Mutating a nanobody against BioD

The target was bacterial ATP-dependent dethiobiotin synthetase BioD: MKEFKKYAVTGIGTDVGKTVVSAILSEALEAHYWKPVQAGDLNFSDTKKVQKYCSNKVRVMQERYALTEPMSPHAAAEIDGINIALSDFKIPEVEANLIVEGAGGLMVPFNAKAETYLDLFKHLNLPTIIVSRHYLGSINHTMMTIELMQREGIEIAGIIYVGDEHKTTEDIIAKKYGLPVIYRVPLAKEITPNFIQEQAQIIKEKL

The starting nanobody, numbered sequentially rather than by an antibody scheme, was: DVQLQASGGGSVQAGGSLRLSCVASQNIFGTSAVGWYRQVPGSQRERVALIFRESILGAGSVEGRFTISRDNAKNSIYLQMNNLKPEDSAVYYCRAARGRIYWGQGTQVTVSS

Structure prediction before any mutation:
């Protein structure tokens, strides 16, 4: 039986580059890409961005929930009259590598019971990659994300940093946790298929 | 099965006013998410005004000009549209959600310059 790599991807917050990282990972692994919940921006969703940026070696999966309002998924679901259940999320049965993109953070709720992406990742039980971009407060957000995942027994595959190296930040996180740094994605003026393919070639040797 | 009937559209000069009405076949507008969306040909429906719990979610393009209201006793919601602009021309749909999304059939609003 051929063994396939399957990863979940979470961010330390919003706007950290999680979708670009997911596209790069998907291209590098020639993977299926799945975003379980899309809230708002349905005309140009994260799934559509991945489809636009990646080659035809990447296959995008249908979202389990596509919600109309660009809000926290729990509120967007309520507005759409949808009750999101944790049991609705099943890892697609595919003979391929898989990248599962989460929301902007672990503690983002998706239903009225206040179940969060933390609960989802525990349910999916995949090794998880943390996307961290440097900004004022990102050390705290990165460490809180790591601490929560470790306490809840989620396997951390490693960290992908976005943007220029920030040695003091990266060193203190590495000293405290000893987690692998898989890659650093440079900031680009424009996200293009060529950029994604170039980054995918580099990261491929590190996966 | 819930049916939503929208009315009150029509043609008006820029700067004019219209009041849209939507009546439901059942008591559904007492739920947490009811309101109005609009659509121009070739575009997706956009939110105009939505009552969500104790709040109103609006749109920047209509801010200060449109007011949503609800009358649960009449199973109705309304959209008061003031200072209309040509870019407000669209089909306006009322919407409610209870286990799924219910849409009205739409009412055309045309604003001429």
């Amino acid at each position: 039986m051929k063994e396939f790599k399957k990863y979940a991807v979470t961010g330390i917050g919003t706007d950290v580059g999680k979708t670009v990282v997911s596209a790069i990972l998907s291209e590098a692994l020639e993977a299926h890409y799945w975003k379980p919940v899309q809230a708002g921006d349905l005309n140009f969703s994260d799934t559509k961005k991945v489809q636009k940026y990646c080659s035809n070696k990447v296959r995008v999966m249908q979202e389990r929930y596509a919600l109309t309002e660009p809000m926290s998924p729990h509120a967007a679901a309520e507005i759409d009259g949808i009750n999101i259940a944790l049991s609705d999320f099943k890892i697609p049965e595919v003979e391929a590598n898989l990248i599962v993109e989460g929301a902007g953070g672990l503690m983002v709720p998706f239903n009225a019971k206040a179940e969060t992406y933390l609960d989802l990742f525990k349910h999916l039980n995949l090794p998880t990659i943390i996307v961290s971009r440097h900004y004022l407060g990102s050390i705290n957000h990165t460490m809180m994300t790591i601490e929560l995942m470790q306490r809840e027994g989620i396997e951390i595959a490693g960290i992908i940093y976005v943007g220029d190296e920030h040695k003091t930040t990266e060193d203190i996180i590495a000293k405290k946790y000893g987690l692998p740094v898989i890659y650093r994605v440079p900031l680009a003026k424009e996200i293009t298929p060529n950029f994604i393919q170039e980054q995918a070639q580099i990261i491929k040797e590190k996966l | 099965d819930v049916q939503l009937q929208a009315s009150g559209g029509g043609s008006v000069q820029a700067g004019g006013s219209l009041r849209l009405s939507c009546v439901a076949s059942q008591n559904i507008f007492g739920t947490s998410a009811v309101g109005w969306y609009r659509q121009v040909p070739g575009s997706q429906r956009e939110r105009v005004a939505l009552i969500f719990r104790e709040s109103i979610l609006g749109a920047g393009s209509v801010e200060g000009r449109f007011t949503i209201s609800r009358d649960n006793a009449k199973n109705s919601i309304y959209l008061q549209m003031n200072n209309l602009k040509p870019e407000d021309s669209a089909v306006y749909y009322c919407r409610a959600a209870r286990g799924r999304i219910y849409w009205g059939q739409g009412t055309q609003v045309t604003v001429s310059s």

Nothing here was measured: the structures were predicted, and each effect on binding was a computational judgment of the modelled interface.

The first mutant was F52R, in the nanobody's CDR2, and its predicted interaction with the target suffered badly relative to the starting design. Phe52 had rested against Ala75, Glu78 and Ile79 on a target helix, whereas the arginine version could not be placed on BioD with confidence. Arginine might look like a partner for Glu78, but the ring probably served to cover nonpolar surface, which a flexible, charged side chain does poorly.

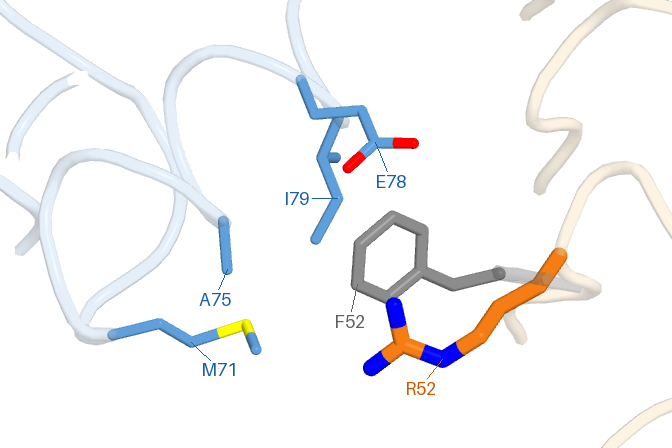
F52R laid onto the starting pose, with the old side chain in gray, the new one in orange, and target residues Met71, Ala75, Glu78 and Ile79 in blue. Dashes in these pictures mark polar contacts in a single prediction; a bond that most other predictions lack is treated as absent in the text.

The predicted outcome of F52G was a large loss of binding. No reliable complex emerged. Glycine left nothing to cover the target's Ala75 and Ile79, and it may also have made CDR2 floppier.

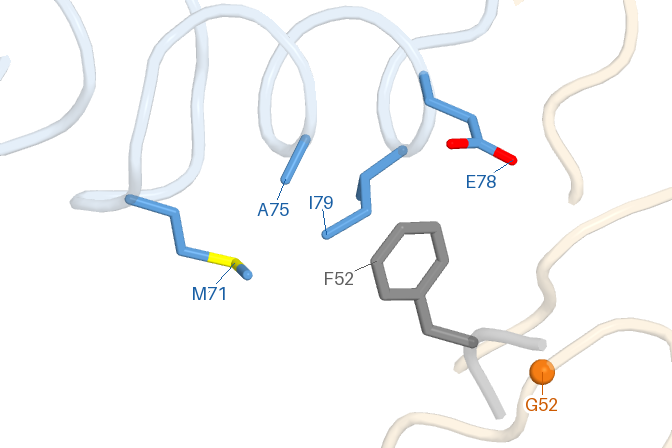
F52G laid onto the starting pose beside target residues Met71, Ala75, Glu78 and Ile79.

The short version for F52N: likely much worse binding. Again there was no trustworthy pose. Asparagine kept a side chain without adding charge, but a small polar amide was presumably a poor substitute for a broad hydrophobic ring on the target helix.

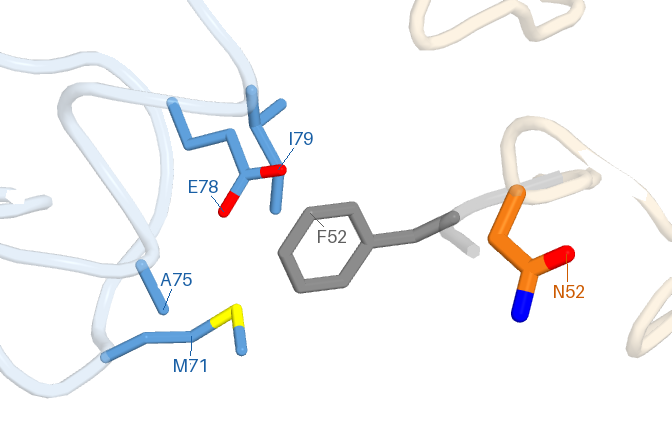
F52N overlaid on the starting pose, with target residues Met71, Ala75, Glu78 and Ile79.

The next mutant combined S32R in CDR1 with F52P, and the modelled interaction suffered heavily. The nanobody's Ser32 had only grazed target Glu78, and the prediction was too uncertain to say where either new residue went. Losing the ring and constraining the backbone with proline could have been enough, but the arginine's share was not isolated. The starting design remained the current lead.

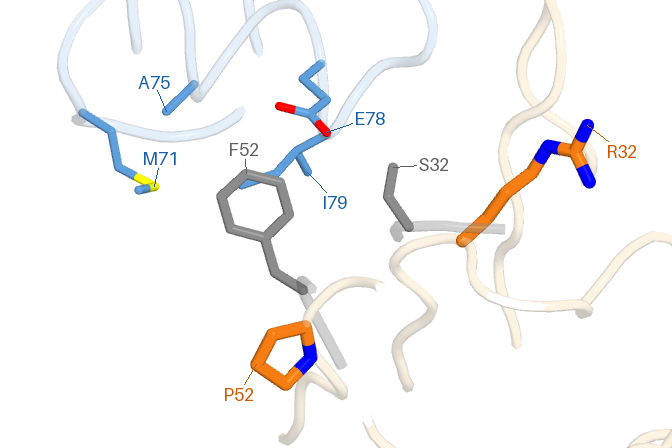
S32R and F52P laid onto the starting pose near target residues Met71, Ala75, Glu78 and Ile79.

The computed outcome of R53H, in CDR2, was a gain in binding. Arg53 had formed a salt bridge with the target's Glu78, while His53 both hydrogen-bonded to that glutamate and lay against it. A compact ring may have fitted there better than a long, mobile arginine, since exposed salt bridges often contribute little. Elsewhere, framework Tyr37 lost its hydrogen bond to target Glu69, and framework Gln44 lost its hydrogen bond and packing with target Asn43. Even so, this mutant became the current lead.

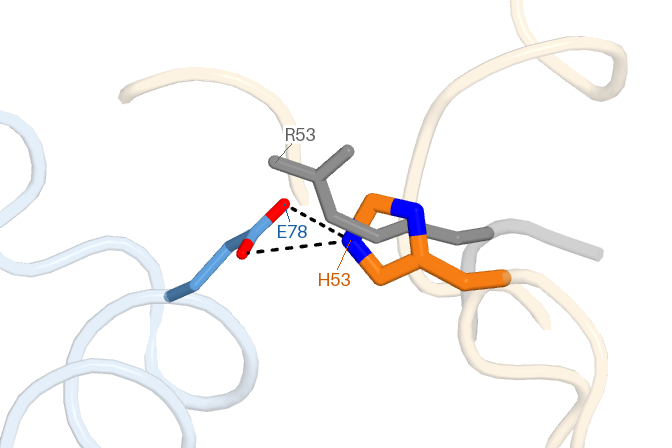
R53H with target residue Glu78.

For I101V, in CDR3, the short version was likely no change in binding. Ile101 had leaned on the target's Asp80, and Val101 did the same, so the extra carbon of isoleucine seemed dispensable. The mutation was not kept.

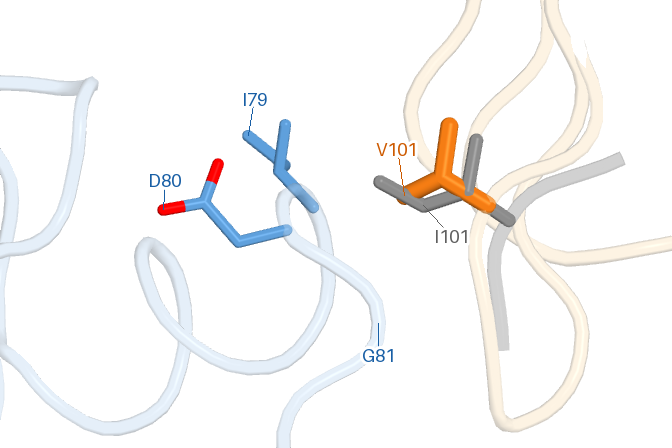
I101V with target residues Ile79, Asp80 and Gly81.

With A33R, in CDR1, the predicted interaction suffered severely. Ala33 had sat against the target's Ile79, and the mutant had no convincing bound arrangement. A spot occupied by a methyl group probably had little room for arginine, whose charge would also have been unwelcome beside a hydrophobic residue.

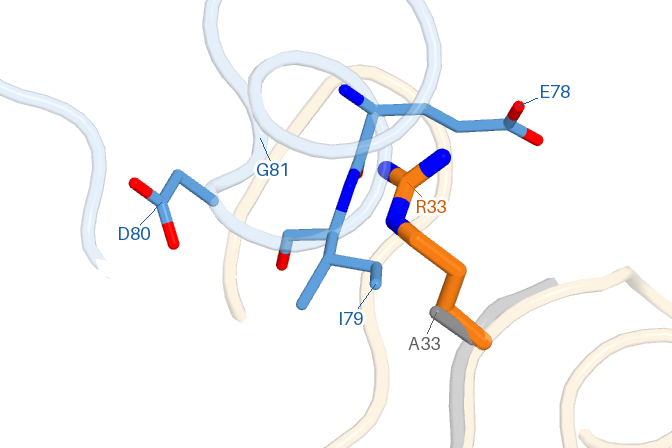
A33R laid onto the current lead's pose, with target residues Glu78, Ile79, Asp80 and Gly81.

R98A, in CDR3, brought no real change in predicted binding. Neither Arg98 nor Ala98 made a consistent contact with BioD, so this positive charge apparently added little despite the acidic residues at the site. The current lead kept Arg98.

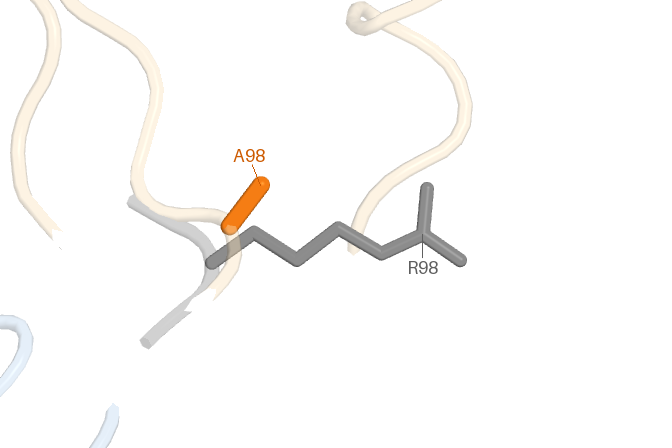
R98A, with no target residue close enough to be drawn.

The short version for L50Y plus L57F, both in CDR2: likely far worse binding. Leu50 had packed against the target's Ile79, while Leu57 had just brushed its Met71 and Ile79. The double mutant could not be positioned reliably. The larger aromatic side chains may have crowded this hydrophobic patch, although neither mutation could be blamed individually.

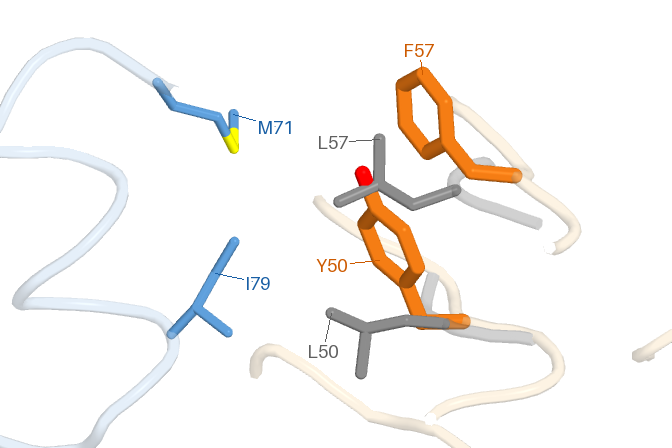
L50Y and L57F laid onto the current lead's pose, with target residues Met71 and Ile79.

When L50T was paired with G99T in CDR3, the computed interaction suffered greatly. No dependable pose came out. Threonine was shorter and more polar than the leucine that had met target Ile79. Gly99 had only skimmed target Gly81 and Asn83 in the current lead, but a branched residue there could have changed the loop's shape. Either mutation, or both, might have been responsible.

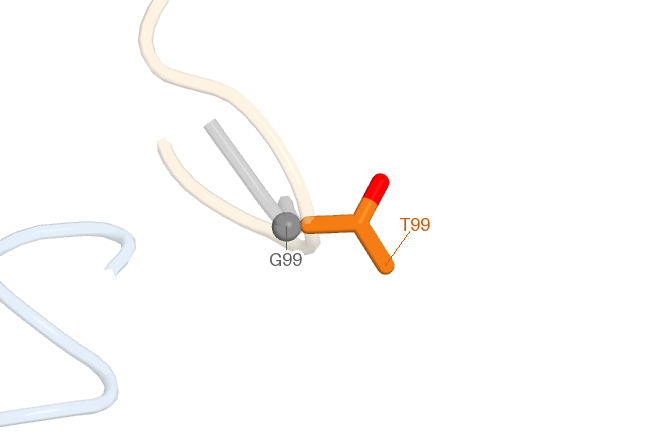
G99T laid onto the current lead's pose, with no target residue close enough to be drawn.

The outcome of A97V, in CDR3, was a predicted gain in binding. Alanine and valine both made only glancing contact with the target's Glu78, Ile79 and Gly81, and the nanobody's Ala33 actually lost its packing on Ile79. The contacts therefore did not explain the gain, though valine may have steadied the loop. A97V joined R53H in the current lead.

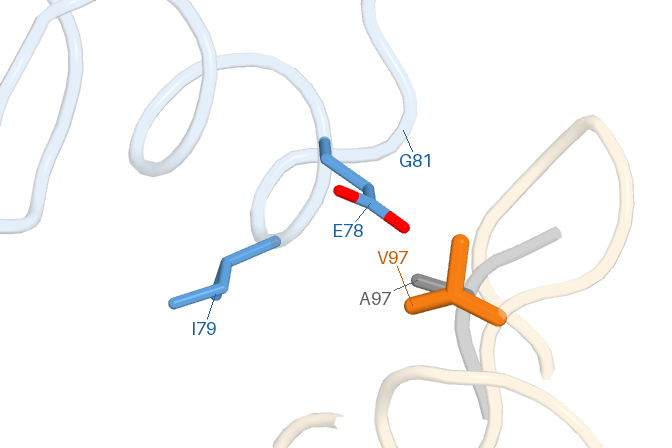
A97V with target residues Glu78, Ile79 and Gly81.

The short version for A33V: likely worse binding. Ala33 by then hardly reached the target's Ile79, whereas Val33 pressed against both Glu78 and Ile79. That looked like a fuller interface, and the contacts offered no clear reason for the loss. Added bulk may have imposed a small strain on its neighbours. The current lead was unchanged.

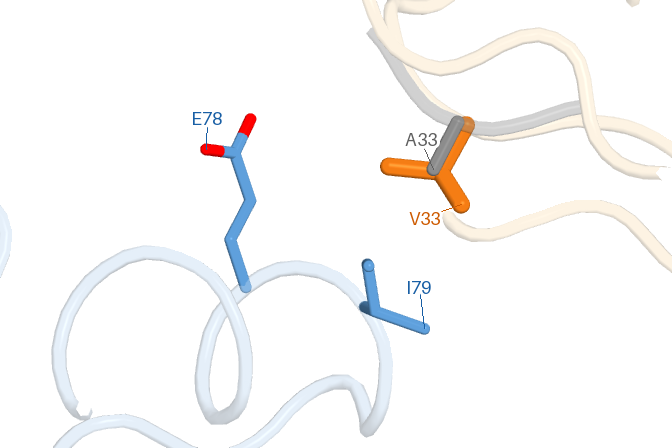
A33V with target residues Glu78 and Ile79.

The modelled interaction between the target and the F52Y mutant suffered. Tyr52 kept the ring's packing against target Met71, Ala75, Glu78 and Ile79 and added a hydrogen bond to Glu78. Meanwhile the nanobody's Ala33 regained its packing on Ile79, but His53 no longer lay against Glu78. The hydroxyl may have disturbed how that glutamate met the histidine, or cost more to pull out of water than its new bond repaid. The loss was milder than with the nonaromatic replacements, consistent with the ring doing much of the work. Phe52 stayed.

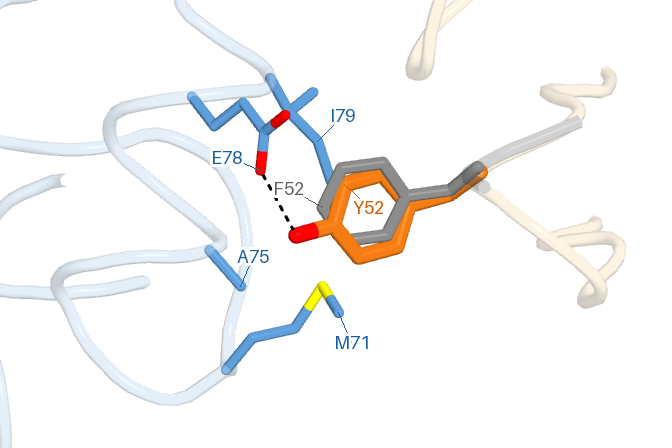
F52Y with target residues Met71, Ala75, Glu78 and Ile79.

The next mutant combined A33V with R95K in CDR3, and the outcome was a gain in predicted binding. Val33 again replaced alanine's faint touch with packing on the target's Glu78 and Ile79. Lys95 kept the hydrogen bond that Arg95 had made to the Ile79 backbone but gave up arginine's packing against that residue. Because A33V alone had hurt the same lead, lysine made the difference when valine was present. Perhaps the slimmer side chain left room for valine around Ile79. R95K was never tried alone, so whether it needed valine stayed unknown. Both mutations were carried into the current lead.

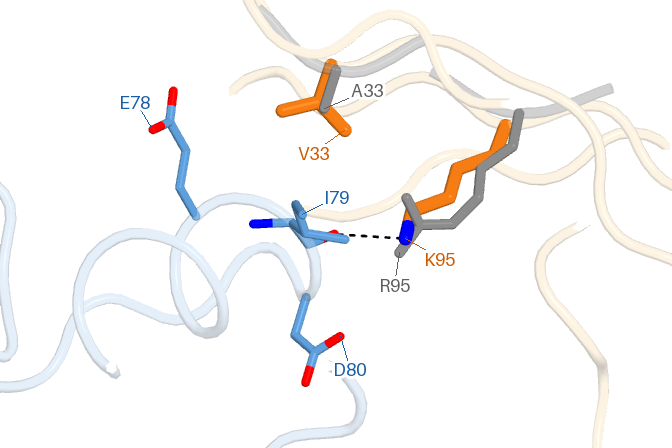
A33V and R95K with target residues Glu78, Ile79 and Asp80.

For H53T, the short version was likely much worse binding. His53 had supplied a hydrogen bond and packing to the target's Glu78, while Thr53 made no lasting contact at all. Threonine can form hydrogen bonds, but it was probably too short to reach the glutamate that both arginine and histidine had engaged.

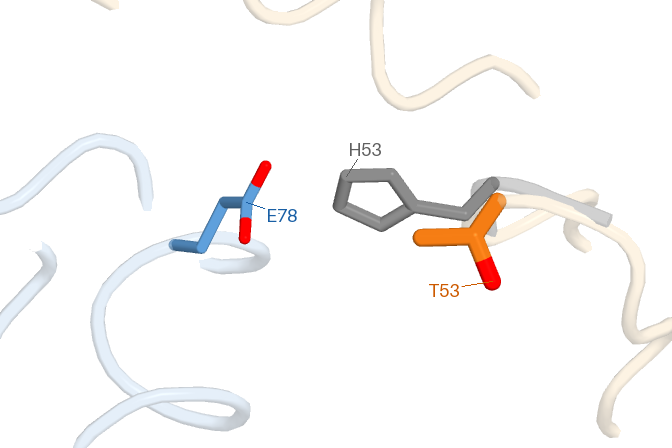
H53T with target residue Glu78.

With V97N, the predicted interaction suffered sharply. Val97 had lightly touched the target's Glu78, Ile79 and Gly81, and the mutant yielded no credible complex. Since valine had beaten alanine and the similarly sized asparagine did poorly, this position seemed to prefer a nonpolar side chain, possibly to support CDR3 itself.

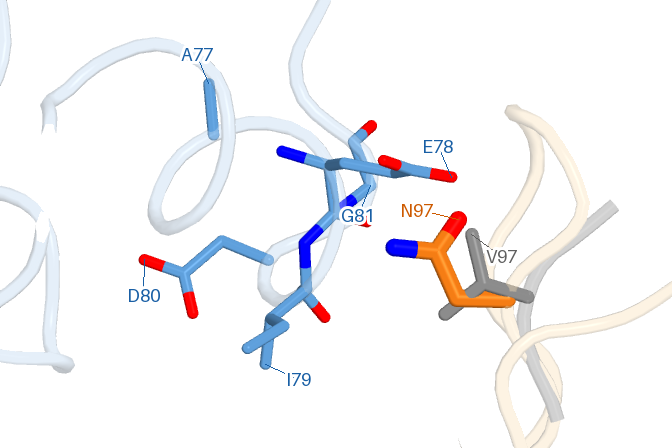
V97N laid onto the current lead's pose, with target residues Ala77, Glu78, Ile79, Asp80 and Gly81.

The computed outcome of K95I was a large loss of binding. Lys95 had hydrogen-bonded to the backbone of target Ile79, and with isoleucine the nanobody's placement became uncertain. Unlike lysine or arginine, that side chain could not donate the bond. It also removed a positive charge near target Asp80, which had formed a salt bridge with Arg95 in the starting design. Either loss could have mattered.

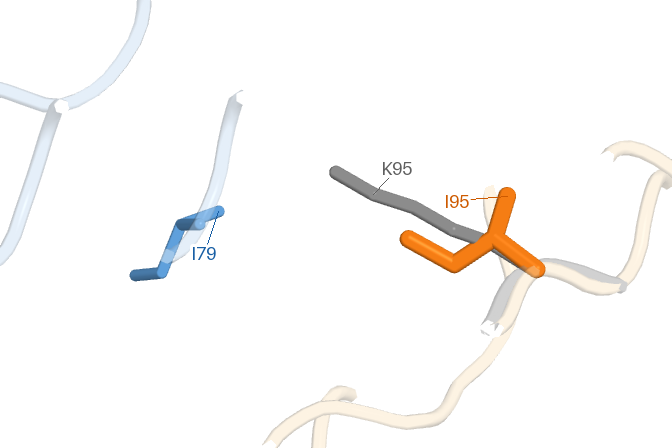
K95I laid onto the current lead's pose, with target residue Ile79.

The best design overall carried A33V, R53H, R95K and A97V. It was predicted to bind far better than the starting nanobody, with moderate confidence in the modelled interface. Its sequence was: DVQLQASGGGSVQAGGSLRLSCVASQNIFGTSVVGWYRQVPGSQRERVALIFHESILGAGSVEGRFTISRDNAKNSIYLQMNNLKPEDSAVYYCKAVRGRIYWGQGTQVTVSS

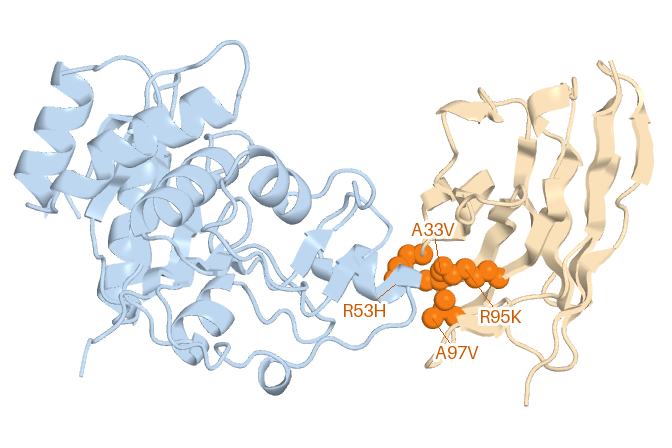
The whole final complex, with BioD in pale blue, the nanobody in pale orange, and the side chains that differ from the start as orange spheres.

Taken together, the predictions favored a binder that covered the BioD helix around Ala75, Glu78 and Ile79, plus nearby Met71, with closely fitted nonpolar side chains. The nanobody's Phe52 was central and outperformed every replacement tried. Leu50 against target Ile79 and Leu57 against target Met71 completed that surface, though they were only changed in double mutants. Valine was preferred at binder position 97, and at position 33 it was favored only alongside Lys95.

Around that core, the predictions favored polar side chains with enough reach: His53 for target Glu78, which also accepted a hydrogen bond from the nanobody's Ser32, and a long, positively charged donor at position 95 for the target's Ile79 backbone. Framework Arg47 kept a salt bridge with target Glu69, but its importance was untested. Binder position 98 tolerated alanine, and position 101 tolerated valine. The changes to avoid, by these predictions, were removing the ring at 52 or giving it a hydroxyl, putting a bulky charge at 33, shortening 53 to threonine, making 97 polar, and replacing the donor at 95 with a hydrophobic residue.